# Shaping a minibinder against a YcfA family protein

The target is a YcfA family protein from Methanomicrobiaceae. Its binding site spans tyrosine-bearing strands, neighbouring loops rich in histidine, lysine and glutamate, and part of a helix.

Target sequence: MSNRKFQKVSSALQKKGFLKENKHHVYYTFQYNGKKTHIYTYLSHSTKEVSPKLRSKMAGQLKIGIEELDRLIDCKMSEEDLTVRYLDAGELE

The binder is a helical protein of 86 residues that meets this site with helices 1 and 3.

Starting binder sequence: SEADRVEELRDRFSAEASNRRAAYRKAGDLEGLIRFLASFIERLRAMGREIRERYSAEIGEQFMLFARFLQSKRERAIRELRRARS

Modelled complex:
């Protein structure tokens, strides 16, 4: 697997229901019914490339597989698909 | 840094909860799950309060959100146990 551009990863997450917040890190928190959930990931402000190792860590934080995360980044998985995935896994209330 | 320490702590708690919940479910041990979640939620709430007071209200709230999510799962497990015994 190759590196992914930060901007592509960041844009994809925001399109798929994640709220971006610039704090001590750049945080991406999944929203459901207009409210923040416990599901989030983060990237350093200095990140330019997102390596496979870093994507593996992010996938774990997001409660999905690395292949699923890469599908999300490539826009092969919609926000609706992700929401259903989380509901089926019992990760949403 | 303090931010890195808090992030590592969150990751470990998240992984522990996922692994332990899955293990109890695979074993069919609802009573164990309910007991585990009670003590784990207490730990999360205590940590969330400490972080809120001493570091970041926003990060402390993330711990509280996680605790509320797990409380919901514990309440569901209690209902499942009652149905199995009725």
């Amino acid at each position: 697997m190759s590196n992914r551009k930060f901007q592509k990863v960041s844009s994809a997450l925001q399109k798929k229901g994640f709220l971006k917040e610039n704090k001590h890190h750049v945080y991406y928190t999944f929203q459901y019914n207009g409210k923040k959930t416990h599901i989030y990931t983060y990237l350093s402000h200095s990140t330019k490339e997102v390596s496979p190792k870093l994507r593996s860590k992010m996938a774990g934080q997001l409660k999905i597989g690395i292949e699923e995360l890469d599908r999300l980044i490539d826009c092969k998985m919609s926000e609706e698909d992700l929401t259903v995935r989380y509901l089926d896994a019992g990760e949403l209330e | 840094s303090e931010a890195d320490r808090v992030e590592e702590l969150r990751d470990r708690f998240s992984a522990e909860a996922s692994n332990r919940r899955a293990a109890y479910r695979k074993a069919g041990d609802l009573e164990g799950l309910i007991r585990f979640l009670a003590s784990f939620i207490e730990r999360l709430r205590a940590m969330g309060r400490e972080i809120r007071e001493r570091y970041s209200a926003e990060i402390g709230e993330q711990f509280m959100l996680f605790a509320r999510f797990l409380q919901s799962k514990r309440e569901r497990a209690i209902r499942e146990l009652r149905r199995a015994r009725s």

Structures and outcomes alike are computed, so a prediction stands in for an assay in every verdict. Each candidate is made from the running best and compared with it, and its mutations carry forward only if it improves on that design.

At the start, helix 1 sets binder E7 against target Y27 and Y42, and binder R10 against target Y40. On helix 3, binder E58 forms a salt bridge with target K23, while binder F66 and F69 rest against target H38.

## Both helices and the tyrosine surface

Were the binder to take on A3N, D11N, Q62S and F69Y, the predicted result would be a large loss of binding. Beforehand, binder A3 touches target H24, binder D11 hydrogen-bonds to target Q61, binder Q62 lies against target Y40, and binder F69 meets target H38, G90 and E91. The mutations add polar groups at two nonpolar positions, remove a charge and shorten a packing side chain. The candidate cannot be placed reliably on the target, so the loss cannot be traced to any one of them.

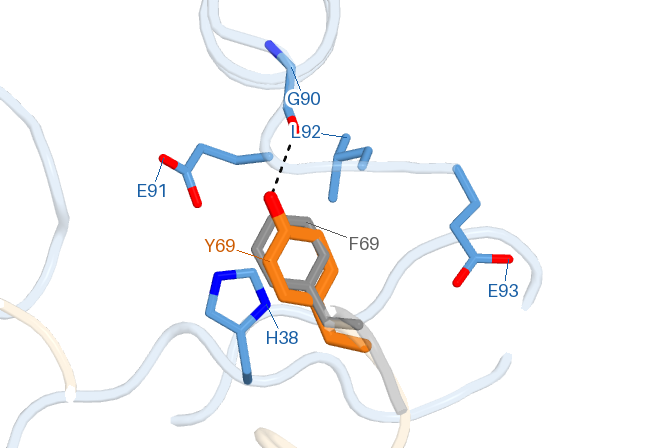
Binder mutation F69Y, with the old side chain in gray, the new one in orange, and target residues including H38, G90 and E91 in blue. Throughout, dashed lines are the polar contacts of just the one model drawn; some don't hold up in repeat predictions, and the text doesn't count them.

After E58D and Q62H, the binder is predicted to bind more tightly. On helix 3, the shorter D58 keeps the salt bridge to target K23. Binder H62 touches target Y27 as well as Y40, and binder E61 gains a salt bridge to target K36, although binder K73 loses its packing against target G90. A flat histidine ring plausibly suits the tyrosines better than a flexible glutamine, but the credit belongs to the pair. Both mutations carry forward.

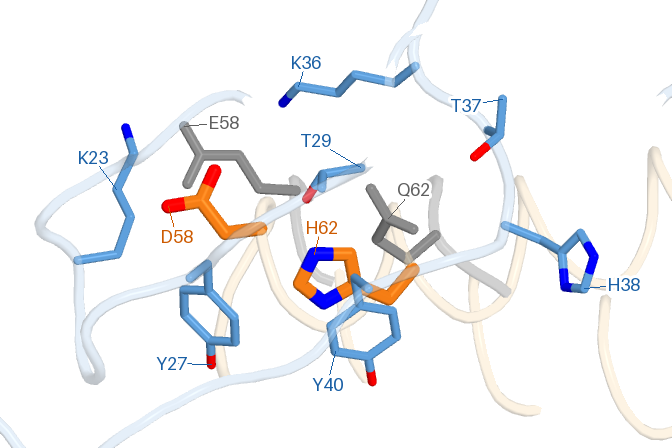
Binder mutations Q62H and E58D beside target K23, Y27, T29 and Y40.

The E7L candidate gives a predicted gain in affinity. The glutamate on helix 1 hydrogen-bonds to target Y27 and Y40; leucine gives up those bonds and nestles among target H25, Y27, Y40 and Y42. Elsewhere, binder E8 pairs with target K57, binder D58 reaches target Y27, and binder H62 reaches target T29. Tyrosine offers both a hydroxyl and a broad ring, and covering the rings with a nonpolar side chain appears to be worth more here than bonding to the hydroxyls with a charged one. L7 joins the running best.

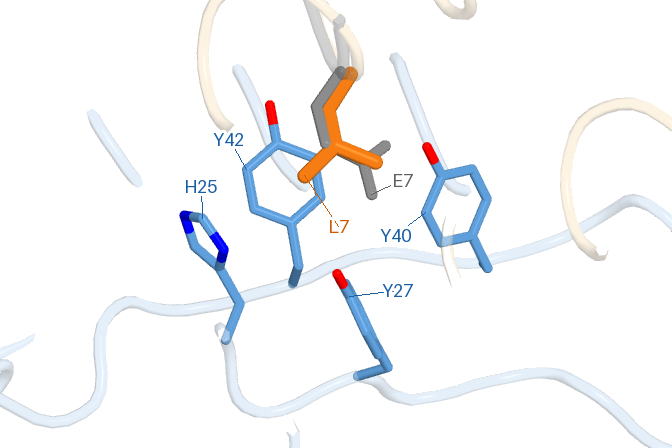
Binder mutation E7L among target H25, Y27, Y40 and Y42.

Taken alone, L7W is expected to make the binder hold the target far less tightly than the running best does. Tryptophan still contacts target Y27, Y40 and Y42, but no longer H25. Binder D4 loses its hydrogen bond to target H25 and binder E8 its salt bridge to target K57, while binder D11 gains a hydrogen bond to target Y40. The large, rigid indole probably shifts helix 1, which suggests that size matters here as well as hydrophobicity. Leucine stays.

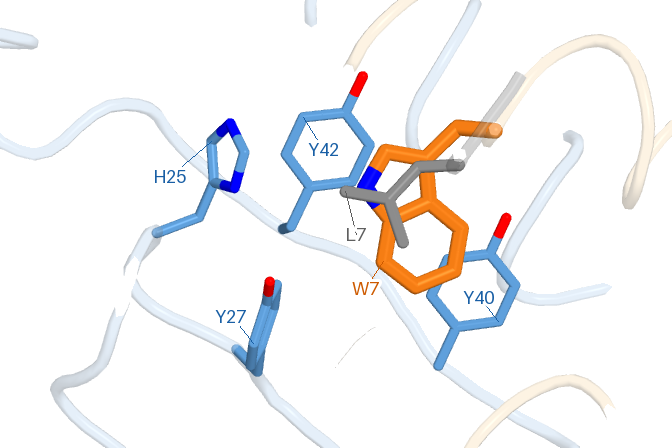
Binder mutation L7W among target H25, Y27, Y40 and Y42.

## The loops flanking the strands

For R68K with F69L, the computed call is much worse. Binder R68 hydrogen-bonds to the backbone of target K36, whereas lysine finds no lasting partner. Binder L69 keeps the contacts with target H38 and E91 and adds E93. Other contacts appear, including a hydrogen bond from binder H62 to target T29, but binder E8 and E61 lose their salt bridges to target K57 and K36. Those losses, or the removal of an aromatic ring beside target H38, may outweigh the additions. Neither mutation is kept.

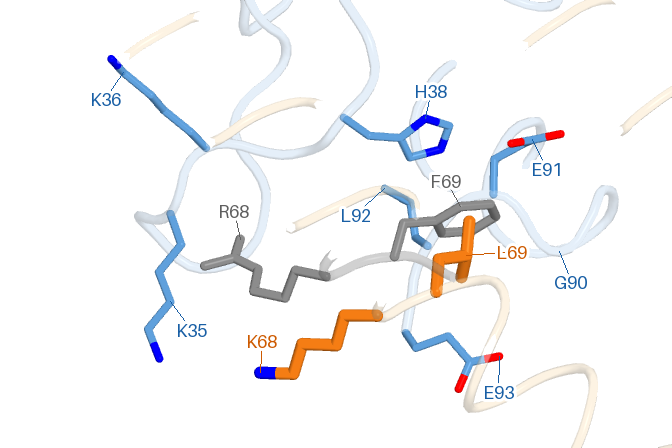
Binder mutations F69L and R68K near target K36, H38, E91 and E93.

The expectation is that D4W weakens binding. Near the start of helix 1, D4 hydrogen-bonds to target H25, while tryptophan makes no persistent contact with the target. A bulky ring offers little without a surface to lie on, so the polar bond seems to be surrendered for nothing. The running best retains D4.

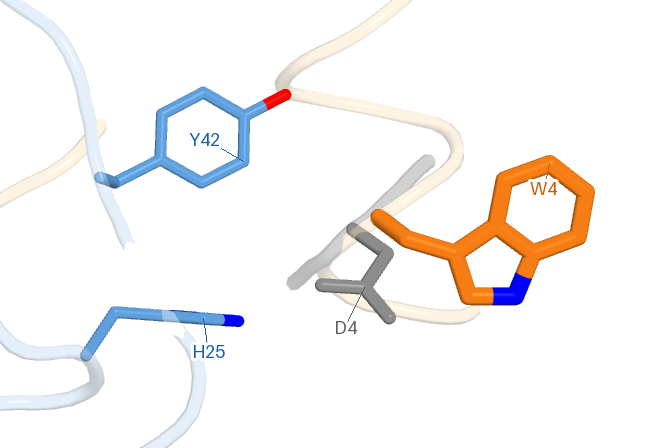
Binder mutation D4W near target H25 and Y42.

Were the binder to adopt R68S, predicted binding would be about the same. Serine loses the arginine's hydrogen bond to the backbone of target K36 and makes no stable contact in its place. That bond apparently contributes little, perhaps because tethering a long, flexible side chain has its own cost. This also points to F69L as the likelier cause of the earlier loss with R68K. With no gain to carry forward, R68 remains.

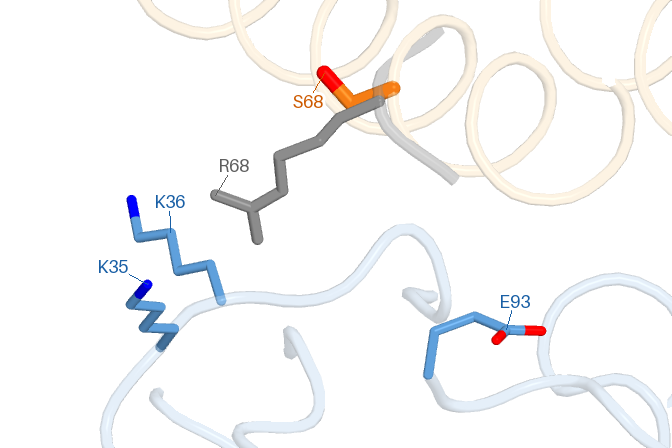
Binder mutation R68S near target K35, K36 and E93.

## The face of helix 3

After M47I, D58I, H62R and R68N, the binder is predicted to bind far more loosely. In the running best, M47 on helix 2 has no regular target contact, binder D58 lies against target K23 and Y27, binder H62 against target T29 and Y40, and binder R68 bonds to the target K36 backbone. No dependable bound arrangement emerges for the candidate. Removing an acid and introducing an arginine near target K23 could be unfavourable, but no new contacts are available to check that idea. The set is dropped.

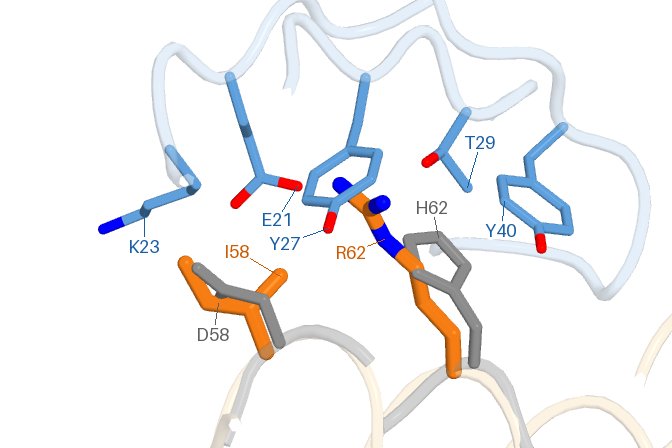
Binder mutations H62R and D58I, laid onto the earlier design's pose, with target E21, K23, Y27, T29 and Y40.

The candidate with D4E, L65D, F66W and F69M shows a large predicted loss of affinity. It too has no trustworthy position on the target. Before the change, binder D4 bonds to target H25, binder L65 rests on target K36 and T37, and binder F66 and F69 both meet target H38. Putting a charge into this nonpolar patch of helix 3 while reshaping its neighbours may spoil the fit, though the individual effects cannot be separated. The running best is unchanged.

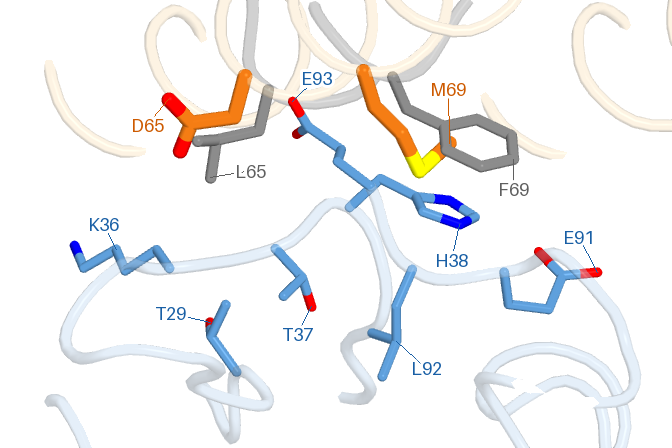
Binder mutations F69M and L65D, superimposed on the earlier design's pose, with target K36, T37, H38 and E91.

Taken together, D58E and F69M are expected to give looser binding than the running best. Binder E58 touches target K23 and Y27 just as aspartate does. Binder M69 keeps target H38 and E91 and extends to L92 and E93, while binder R10 and R21 gain bonds to the target backbone. However, binder L7 leaves target Y27 and Y40, and binder D4 loses its bond to target H25. The new contacts may come at the price of more valuable packing on the tyrosines. Both mutations are discarded.

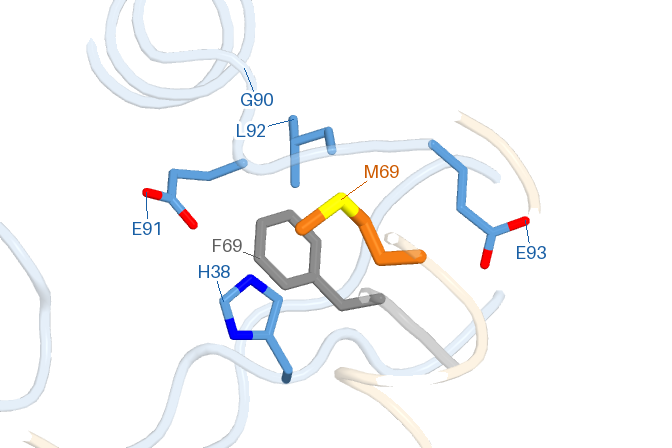
Binder mutation F69M beside target H38 and the loop from G90 to E93.

## The middle of helix 1

For S14D, the computed call is better. Binder S14 hydrogen-bonds to target K63, and aspartate turns that contact into a salt bridge. Binder D11 also gains a hydrogen bond to target Y42, while the bridge from binder E8 to target K57 disappears. The probable benefit is a negative charge placed where a lysine is already within reach. D14 carries forward.

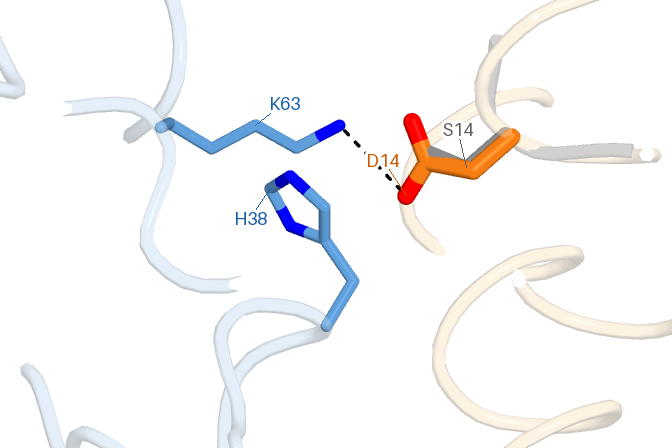
Binder mutation S14D with target H38 and K63.

The prediction is that D11E with F69M greatly weakens binding. Binder E11 keeps the hydrogen bond to target Q61 but loses the packing against it and the bond to target Y42. Binder M69 retains target H38 but not E91. Further away, binder L7 loses target Y27, and binder D58 approaches the like charge of target E21. The longer acid may fit poorly, but methionine at binder position 69 also appears in other losing candidates, so either mutation could be responsible. Neither is retained.

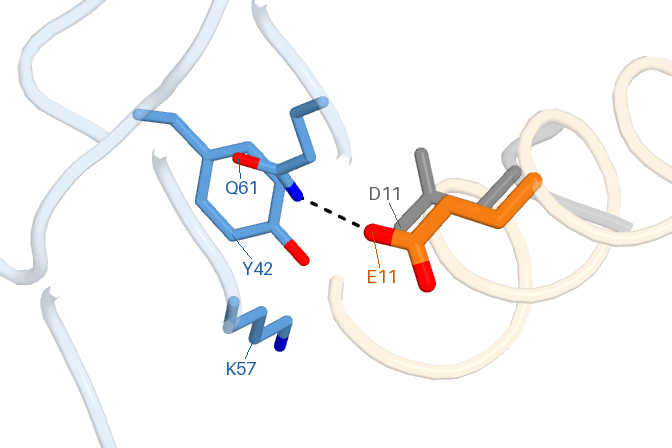
Binder mutation D11E near target Y42, K57 and Q61.

## The strands and the adjoining histidine loop

Were the binder to take on D58N, E61Q, H62N and F66Q, the modelled result would be a large loss of binding. Binder N58 still meets target K23 and Y27, but neutralising binder E61 removes its salt bridge to target K36. Binder N62 keeps target Y40 while losing Y27 and T29, and binder Q66 only grazes target H38. Together, these amides seem to strip helix 3 of both charge pairing and ring packing. The running best stands.

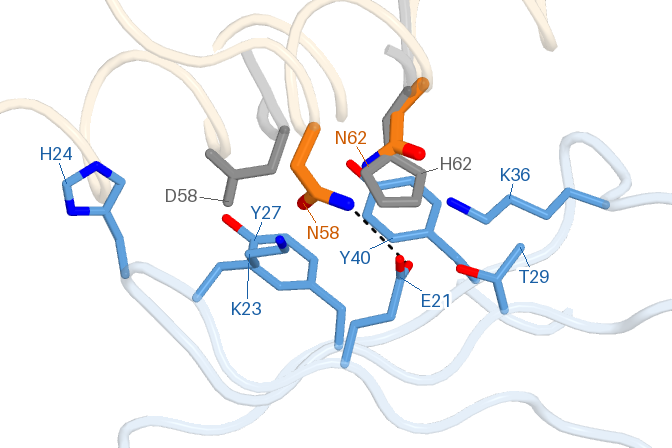
Binder mutations D58N and H62N near target K23, Y27, T29 and Y40.

After L7E, Y55V, H62W and K73L, the binder is expected to bind much more loosely. Binder E7 restores the hydrogen bonds to target Y27 and Y40 at the expense of leucine's broader packing, reversing an earlier gain. Binder W62 leaves target Y27 and T29 for H38, while still touching Y40. Binder L73 can form neither the lysine's bond to the target G90 backbone nor its salt bridge to target E93, and binder V55 loses a glancing contact with target H24. The reversal probably contributes, but its share is unknown. None of the mutations is kept.

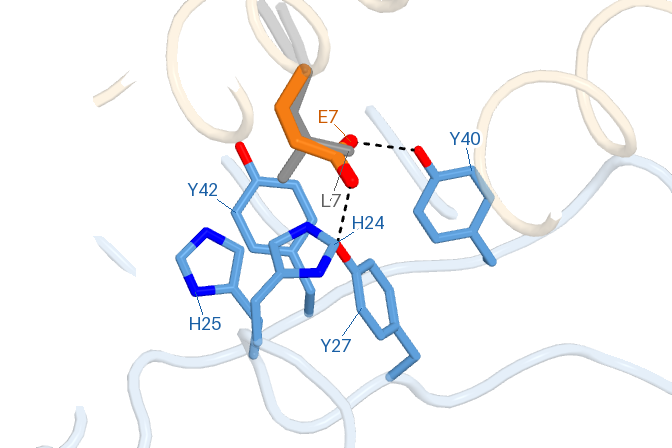
Binder mutation L7E among target H25, Y27, Y40 and Y42.

The candidate with A3D, D4E, D58A and F66L gives a predicted gain in affinity. Where binder A3 merely touches target H24, D3 hydrogen-bonds to target H24 and H25. Binder E4 gives up the bond to target H25 and lies against target Y42. Binder L7 also leaves target H25, and binder D11 switches its hydrogen bond from target Y42 to Y40. On helix 3, A58 preserves the contacts with target K23 and Y27, and L66 the contact with target H38, suggesting that neither an acid nor a ring is essential at these respective positions. The new histidine bonds are a plausible source of the gain, but all four mutations carry forward as a group.

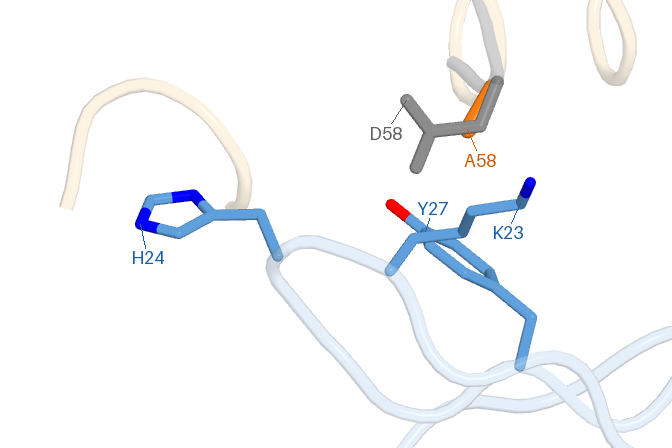
Binder mutation D58A beside target K23, H24 and Y27.

Taken together, D3E, E4D, D14M and L65D are predicted to give far weaker binding than the running best. Binder E3 hydrogen-bonds to target H25 and Y27 but no longer to H24, and binder D4 returns to target H25. Binder M14 touches target Q61 and K63 but cannot form the salt bridge. Binder D65 abandons target K36 and T37 for H38, and binder D11 loses its hold on target Y40. The missing charge pair and the acid in a nonpolar patch are reasonable suspects, though neither is isolated. These mutations are set aside.

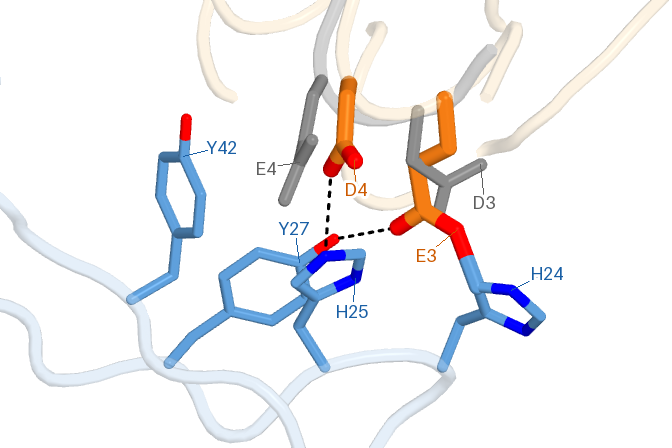
Binder mutations D3E and E4D near target H24, H25, Y27 and Y42.

## The interface as a whole

The overall best design carries A3D, D4E, E7L, S14D, D58A in place of the original E58, Q62H and F66L. It is predicted to bind far better than the starting design, and its interface is modelled with confidence.

Final binder sequence: SEDERVLELRDRFDAEASNRRAAYRKAGDLEGLIRFLASFIERLRAMGREIRERYSAAIGEHFMLLARFLQSKRERAIRELRRARS

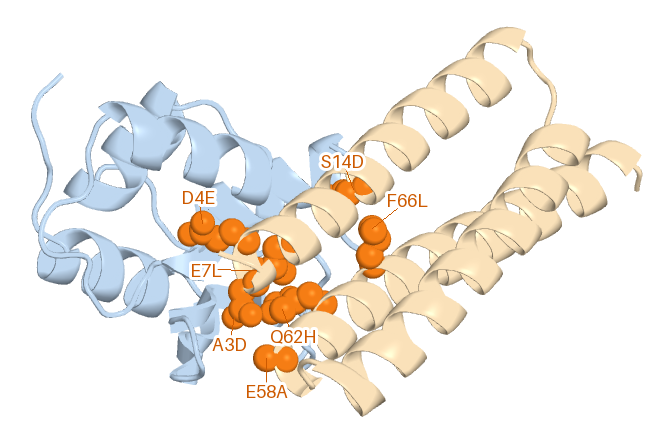
The whole final complex, with the target in pale blue, the binder in pale orange, and side chains that differ from the start as orange spheres.

On helix 1, the predictions most clearly favour a medium-sized nonpolar side chain, leucine, at position 7 against target Y27, Y40 and Y42, and an aspartate at position 14 opposite target K63. Each is supported by a single mutation. Evidence from combined mutations also favours short acids at binder position 3, beside target H24 and H25, and at binder position 11, beside target Y40 and Q61.

On helix 3, the favoured design has a compact histidine ring at position 62 against target Y27, T29 and Y40, and an acid at position 61 paired with target K36. Binder L65, L66 and F69 form a nonpolar patch over target K36 to H38. These preferences all rest on grouped changes. Binder position 58 can be as small as alanine, and position 68 tolerates serine.

The predictions argue against tryptophan at binder positions 4 and 7, and against glutamate at 7. More tentatively, they discourage a bulky residue at binder position 62, an acid at 65, or replacing F69, since every candidate with such a change fares worse. Overall, they favour closely sized packing groups over the target's rings, bordered by acids that meet its lysines and histidines.